Student: The target is a response regulatory domain-containing protein from Bacteria candidate phyla.

Target sequence: MDILIVDDEAVLAAMVLMMLNGRGYHASVAGDGRRAAEMIKMDPPDLVISDLAMPTMDGLQLLEWLRNHRSLDKVKFMIMTGKQNVLGPLKRHSIEADDSIAKPFTEEQLLAKVIKLIGHPAKKE

Starting binder sequence: MEEVFDRVERLIRRHLDPELARIALGKVRAKRRAVRRSDDPVERRAIYREMRYLLRQLEVMFVGR

Here is the predicted structure of the unmutated complex.
């Protein structure tokens, strides 16, 4: 699994999944942070793309959980947010996402950030 | 305000693969049912605001606006 998308909004998750799989990444979806943590433990992705505001376990809690697992310290984490200054508070808590993307975003904006963080997808032949 | 739901559904049908579209449409229709059942103006406004944000995301991603 190259990318795990974590978002309780199923329509946005489906859009991101379709775009990433269409570009050759192996992407999957988790509907909340608790399910995401289970999936990450079973099959660590190269990148987690997570919405910040989610029920049960939000994106900050998921990031904190990830950073507390040393075997997962190579996993990249990108936050999807409706506000551009979210990273400021995260830095003050000594917990840093690798990047963020502001909603709404274009396909080009999403892909540029994914490529920057984990490179181009492997060819399937 | 039903126009927001209709436009969201049209963009989903037009741009998402059939399997993903079916899942996404199910969720949008569930939100439409929730707003129709609600007597709480605060809840109704929140659902419509959510749909307007979703519409905006679909438009930016698939229409370029």
């Amino acid at each position: 699994m190259d990318i795990l998308i974590v978002d309780d909004e199923a329509v946005l998750a489906a859009m991101v999944l379709m775009m990433l799989n269409g570009r050759g990444y192996h992407a999957s979806v988790a509907g909340d942070g608790r399910r995401a943590a289970e999936m990450i433990k079973m099959d660590p992705p190269d990148l987690v793309i997570s919405d910040l505001a989610m029920p049960t376990m939000d994106g900050l809690q998921l990031l904190e959980w990830l950073r507390n697992h040393r075997s997962l310290d190579k996993v990249k984490f990108m936050i999807m947010t409706g506000k551009q200054n979210v990273l400021g508070p995260l830095k003050r808590h000594s917990i840093e996402a690798d990047d963020s993307i502001a909603k709404p975003f274009t396909e080009e904006q999403l892909l540029a950030k994914v490529i920057k963080l984990i490179g181009h997808p492997a060819k399937k032949e | 305000m039903e126009e927001v739901f209709d436009r969201v559904e049209r963009l989903i049908r037009r741009h998402l693969d059939p399997e993903l579209a079916r899942i996404a449409l199910g969720k949008v229709r569930a939100k439409r049912r929730a707003v129709r059942r609600s007597d709480d103006p605060v809840e109704r406004r929140a659902i419509y605001r959510e749909m307007r944000y979703l519409l905006r995301q679909l438009e930016v991603m698939f229409v370029g606006r």

Tutor: Every structure and outcome here is a prediction, and none rests on a binding measurement.

Student: Binder residue I12, in helix 1, rests against the target's V11. What does I12M do?

Tutor: It gives a poorer predicted binder, with no reliable placement on the target. Methionine is still hydrophobic but is longer and more flexible, so the stiffer, branched isoleucine may fit better here.

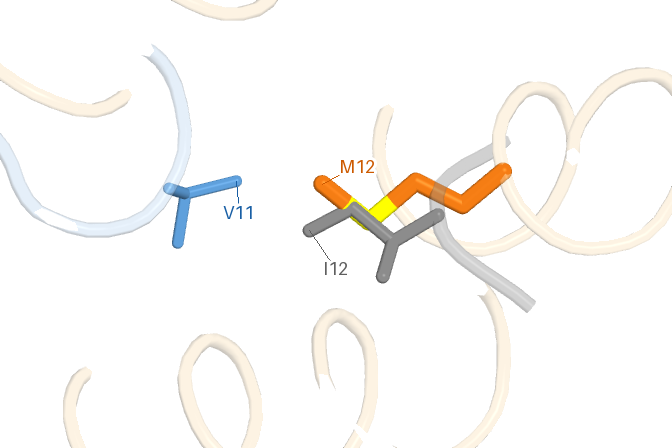
I12M beside target V11, with the old side chain in gray, the new one in orange and target residues in blue. Each close-up shows one of several predicted models, with close polar atoms joined by dashes; only those that persist from model to model count as bonds in the text.

Student: And V60T/M61L, in helix 3? V60 touches the target's P104, F105 and T106, and M61 its M15, M19 and F105.

Tutor: The modelled interaction gets weaker, and the binder's position becomes uncertain. Threonine brings a hydroxyl into a largely nonpolar contact, which could be costly, but its effect can't be separated from leucine's.

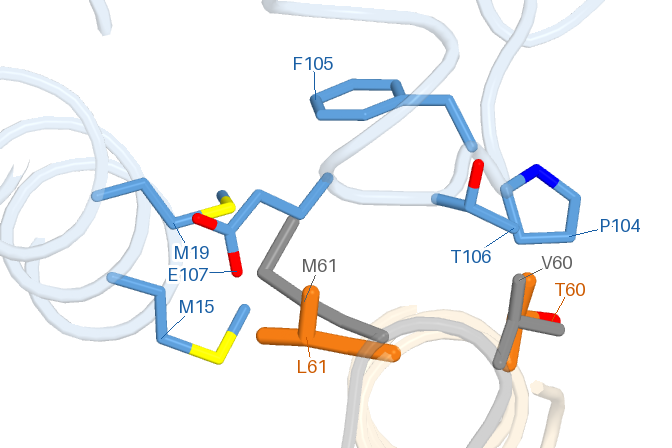
V60T/M61L with target M15, M19, P104, F105, T106 and E107.

Student: What about Q57A/L58E? Q57 lies against the target's L12, M15 and P104 and hydrogen-bonds to its F105 backbone. L58 meets target M15.

Tutor: This is a poorer predicted binder than the start, and no trustworthy complex emerges. Alanine cannot make that side-chain hydrogen bond, and glutamate puts a charge where leucine covered a methionine. Either could matter.

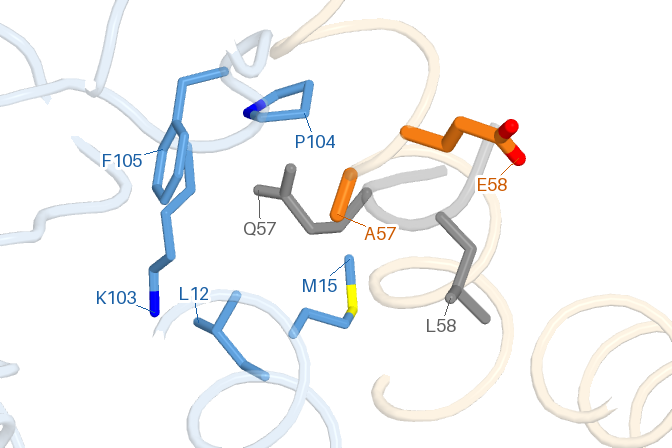
Q57A/L58E overlaid on the earlier design's pose, with target L12, M15, P104 and F105.

Student: L54W/Q57F replaces that glutamine again, along with a helix 3 leucine that touches target V11. How does it fare?

Tutor: The modelled interaction weakens, leaving the docking unresolved. Two large rings may crowd the interface, and phenylalanine has no polar group to offer the target's backbone.

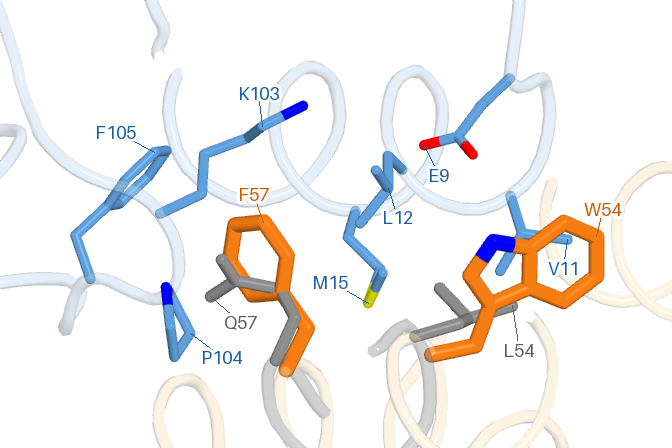
L54W/Q57F with target V11, L12, M15, P104 and F105.

Student: L54V/M61V shortens the side chains facing the target's V11 and its M15, M19 and F105. What happens?

Tutor: The result is a poorer predicted binder whose contacts can't be assigned with confidence. Valine has less reach than either original residue and is less comfortable in a helix, and both might contribute.

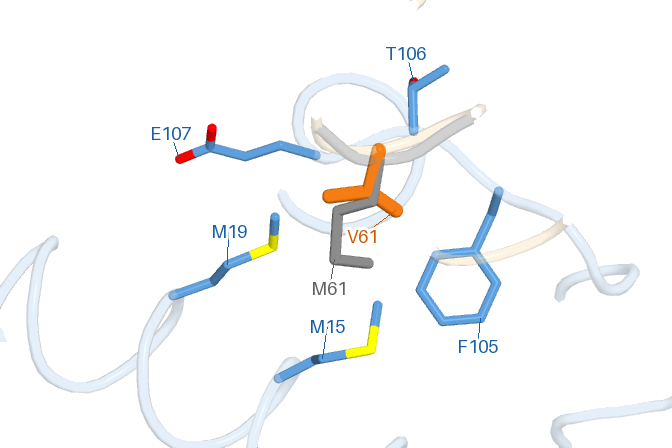
M61V overlaid on the earlier design's pose, with target M15, M19 and F105.

Student: How about I12Q/L16I? I12 meets target V11, while L16, in the following loop, touches the target's M15 and M18.

Tutor: Again the modelled interaction is weaker, with no dependable arrangement of the two chains. Glutamine is a polar partner for a nonpolar valine. Since methionine also fares worse at position 12, isoleucine's shape may matter, though L16I could share responsibility here.

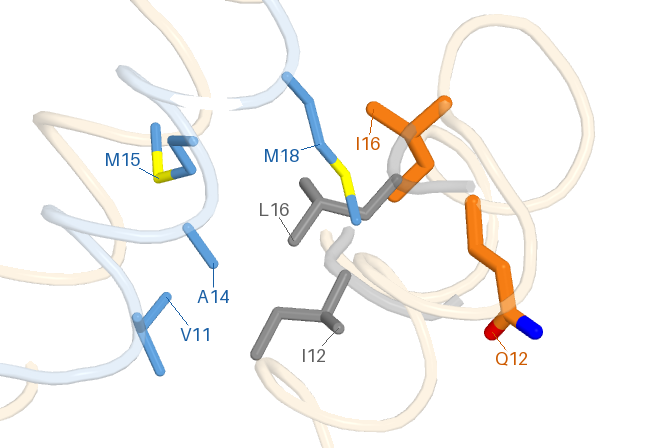
I12Q/L16I with target V11, A14, M15 and M18.

Student: V60P/M61F returns to the pair covering the target's P104 to T106, M15 and M19. What comes of it?

Tutor: A poorer predicted binder, without a convincing bound position. Proline lacks the backbone NH that a helix needs for hydrogen bonding, so it may distort helix 3. The bulk of phenylalanine is another possible cost.

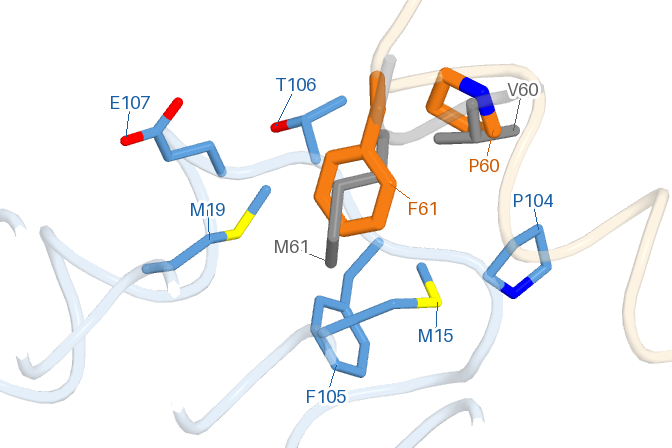
V60P/M61F overlaid on the earlier design's pose, with target M15, M19, P104, F105 and T106.

Student: And L20I/F62K? L20, in helix 2, touches the target's A14 and M18, and F62, in helix 3, its M15 and M18.

Tutor: The modelled interaction gets weaker, and where the binder sits is unclear. Lysine's charge seems ill suited to two methionines, although the changed branching at position 20 may also count.

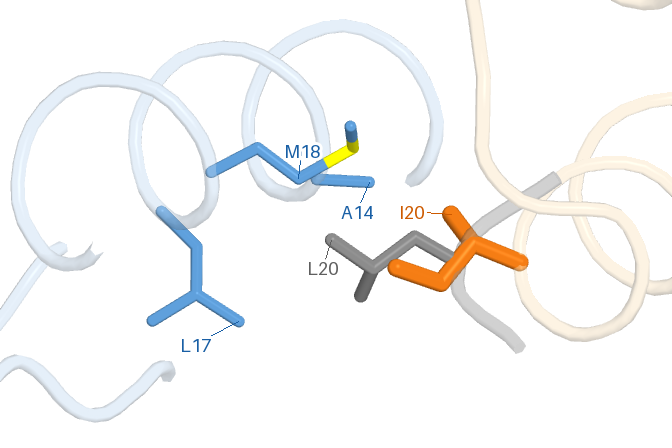
L20I with target A14, L17 and M18.

Student: R56M/Q57E changes an arginine resting on target P104 and the glutamine bonded to the target's F105 backbone. What is the effect?

Tutor: It is a poorer predicted binder, also lacking a reliable placement, so the start remains the best design so far. Glutamate resembles glutamine in shape but is charged and loses the amide hydrogen-bond donor. That is a plausible cause, though the arginine is gone too.

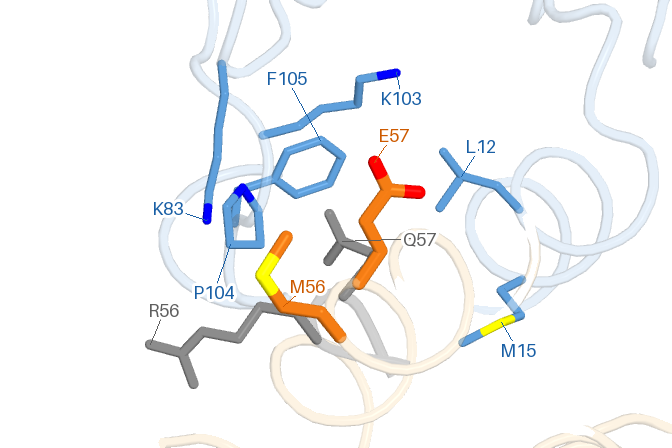
R56M/Q57E with target L12, M15, K83, K103, P104 and F105.

Student: What does L58V do on its own? The leucine lies against target M15.

Tutor: The modelled interaction gets stronger, making this the best design so far. V58 still touches M15. The binder's L16 picks up target A14 and its L54 picks up target E9, while Q57 loses target M15 and F62 loses target M18. A smaller side chain that stays nonpolar, unlike the earlier glutamate, may let the surfaces settle together differently.

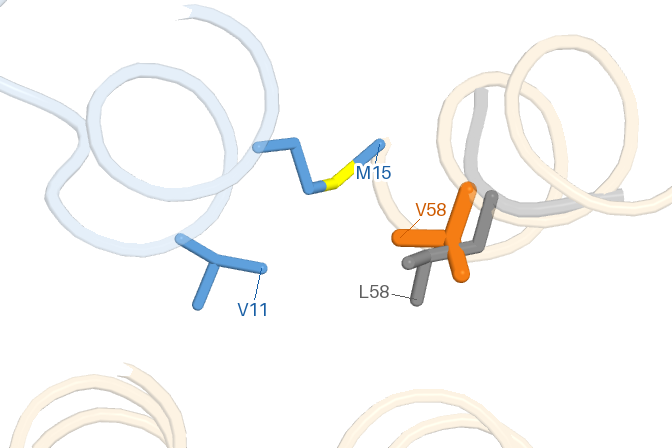
L58V with target V11 and M15.

Student: With L58V carried forward, what about K31R/M61L? In this design K31, in helix 2, forms a salt bridge with target E9, and M61 touches the target's M15 and F105.

Tutor: That makes a poorer predicted binder than L58V alone. R31 keeps the salt bridge, and L61 touches the target's M15, M19, F105 and T106. The contacts don't explain the decline, and a wider set of neighbors evidently guarantees nothing.

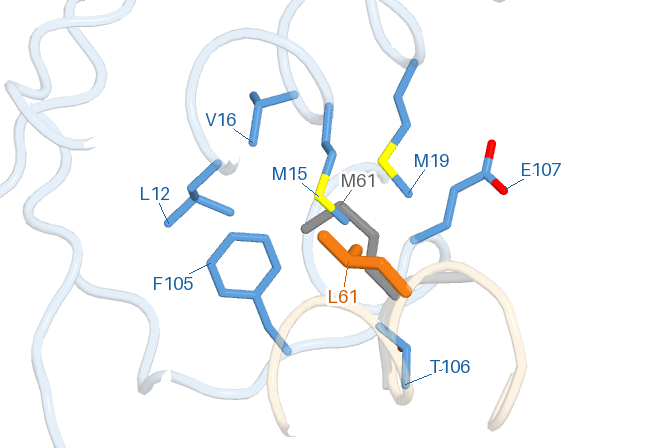
M61L with target L12, M15, V16, M19, F105, T106 and E107.

Student: The binder's D17 sits in the loop after helix 1, touching target M18. How does D17F turn out?

Tutor: The modelled interaction is weaker. F17 still meets M18, and the binder's F62 regains contact with it. A ring beside methionine looks reasonable, so the cause may lie within the binder, where aspartate could help shape the loop.

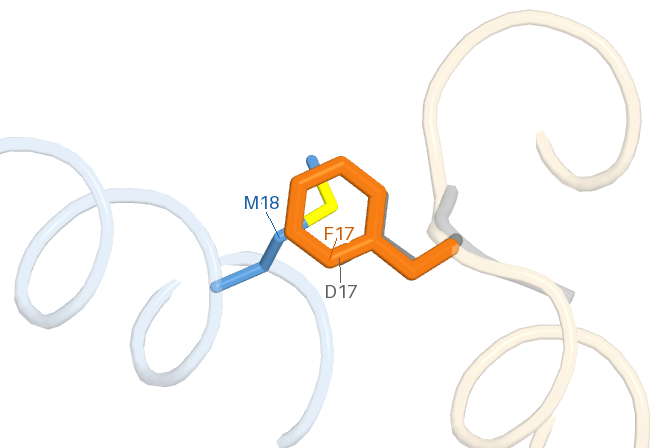
D17F beside target M18.

Student: What about L20F/K31G? L20 touches the target's A14 and M18, and K31 pairs with its E9.

Tutor: The design is a poorer predicted binder. F20 keeps both contacts and adds target L17, while the binder's K27 reaches target V11 and its F62 reaches target M18. G31, however, has no lasting contact. Losing the salt bridge and loosening a helix with glycine may outweigh the extra packing.

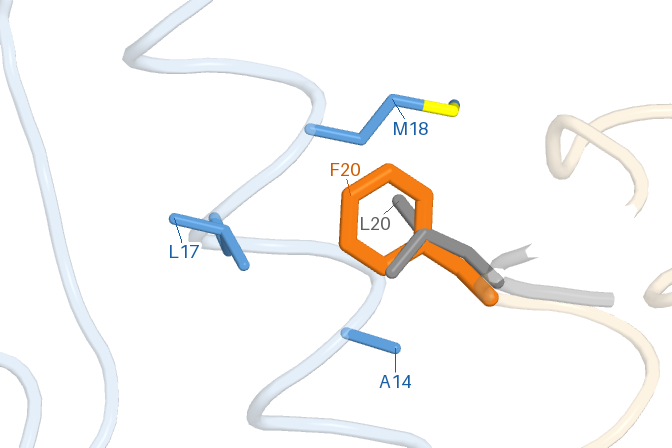
L20F with target A14, L17 and M18.

Student: And D17E/L20Q? Both original residues touch target M18, and L20 also meets target A14.

Tutor: They weaken the modelled interaction. E17 stays on M18, but Q20 retains only A14. A polar amide probably covers this hydrophobic patch less well, though the longer acid in the loop could also matter.

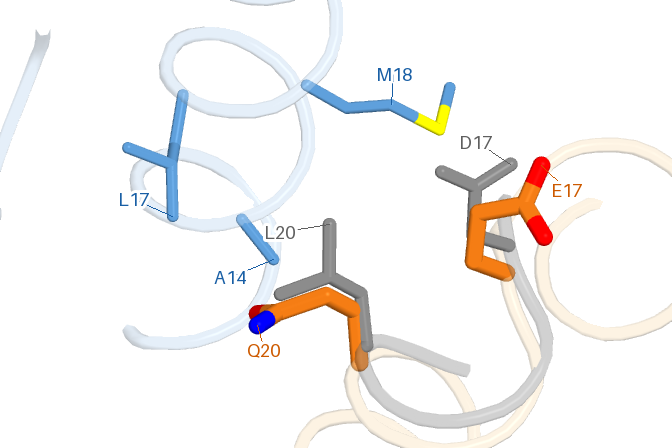
D17E/L20Q with target A14, L17 and M18.

Student: Y53A/F62L removes two aromatic rings. Y53 has no persistent contact with the target, and F62 now touches only target M15. What follows?

Tutor: This is a far better predicted binder and becomes the best design so far. A53 makes no lasting contact either, and L62 stays on M15. The binder's M61 gains the target's L12 and V16, while its D17 and L20 let go of target M18. Less bulk may let helix 3 seat more snugly, with position 62 still nonpolar, but neither edit can be credited alone.

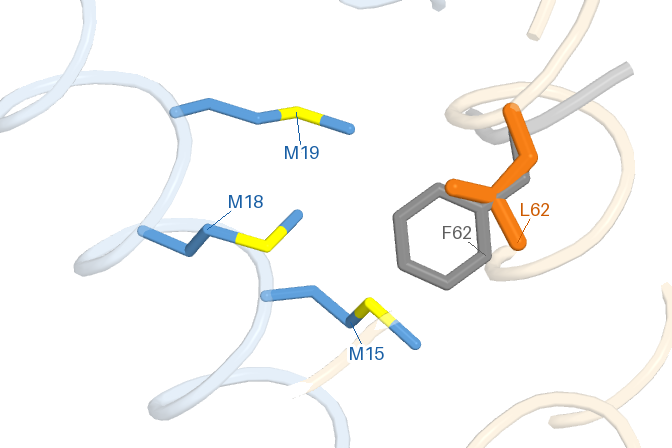
F62L with target M15, M18 and M19.

Student: Building on L58V/Y53A/F62L, what does Q57K/M61F do? Q57 touches the target's L12, P104 and F105 and keeps its backbone hydrogen bond. M61 meets the target's L12, M15, V16, M19 and F105.

Tutor: The modelled interaction gets much weaker, and no credible complex remains. Lysine brings charge into a mostly nonpolar spot, and a rigid ring may not fit where methionine is so closely surrounded. Every design replacing Q57 fares worse, although each includes a second edit.

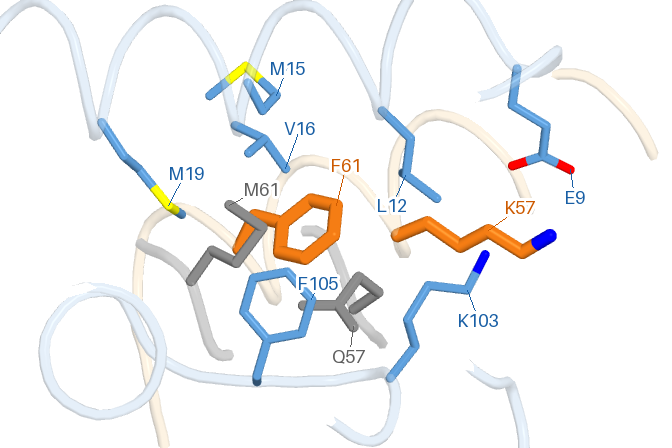
Q57K/M61F with target L12, M15, V16, M19, K103 and F105.

Student: How about R56Y/L62I? R56 rests on target P104, and L62 on target M15.

Tutor: It yields a poorer predicted binder than the best design so far. Both new residues keep those partners. The binder's D17 and L20 return to target M18, and its M61 trades target L12 for target E107. This partly reverses the shift seen with Y53A/F62L, so helix 3 may sit less well, though which edit causes that is unclear.

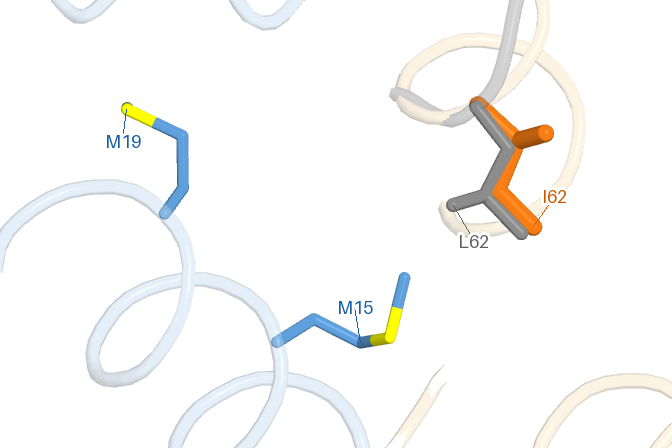
L62I with target M15 and M19.

Student: And K27S/M61L? K27, in helix 2, touches target A10, while M61 meets the target's L12, M15, V16, M19 and F105.

Tutor: The modelled interaction strengthens, and both edits are kept. S27 only grazes the target's E9 and A10, L61 narrows its contacts to the target's M19 and F105, and the binder's R65 gains target M19. Those changes don't clearly explain the gain. M61L also appears in two poorer predicted binders, so either K27S supplies the benefit or leucine's value depends on its surroundings.

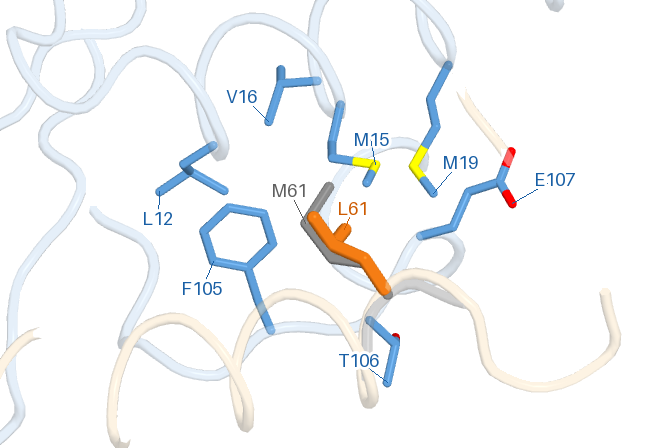
M61L with target L12, M15, V16, M19, F105, T106 and E107.

Student: Which design is best overall?

Tutor: The one carrying K27S/Y53A/L58V/M61L/F62L. It is a far better predicted binder than the start, with a confidently modelled interface.

Final binder sequence: MEEVFDRVERLIRRHLDPELARIALGSVRAKRRAVRRSDDPVERRAIYREMRALLRQVEVLLVGR

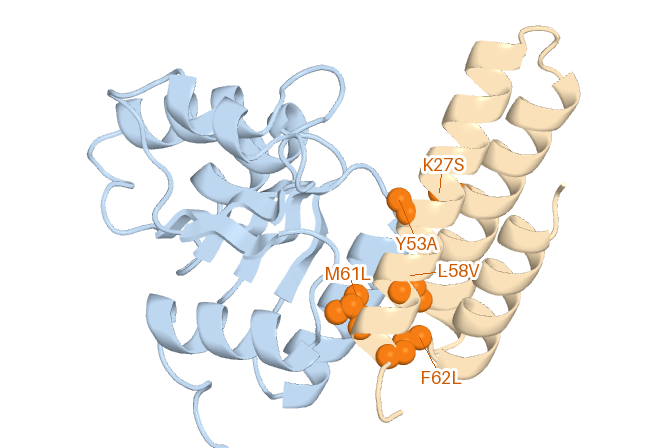
The final complex, with the target in pale blue, the binder in pale orange and side chains that differ from the start as orange spheres.

Student: So what does this target want from a binder?

Tutor: The predictions favor modestly sized nonpolar side chains over the target's helix from V11 to M19. The binder's I12, A24 and L54 cover target V11, its L16 and L20 meet target A14, and its L16, V58 and L62 surround target M15. Position 61 reaches the target's M19 and F105, with leucine or methionine serving in different contexts.

Along the target's loop from P104 to T106, the favored design keeps R56, V60 and a glutamine at 57 that hydrogen-bonds to the F105 backbone. Positive charges flank the patch, with binder K31 pairing with target E9 and binder R65 with target E107. Small residues at binder positions 27 and 53 accompany predicted gains despite making little or no contact.

The predictions disfavor methionine at binder position 12 and phenylalanine at 17. Less certainly, because the edits come in pairs, they argue against replacing Q57, adding aromatic bulk to helix 3, putting charged or polar groups on the hydrophobic patch, and placing proline or glycine within the helices.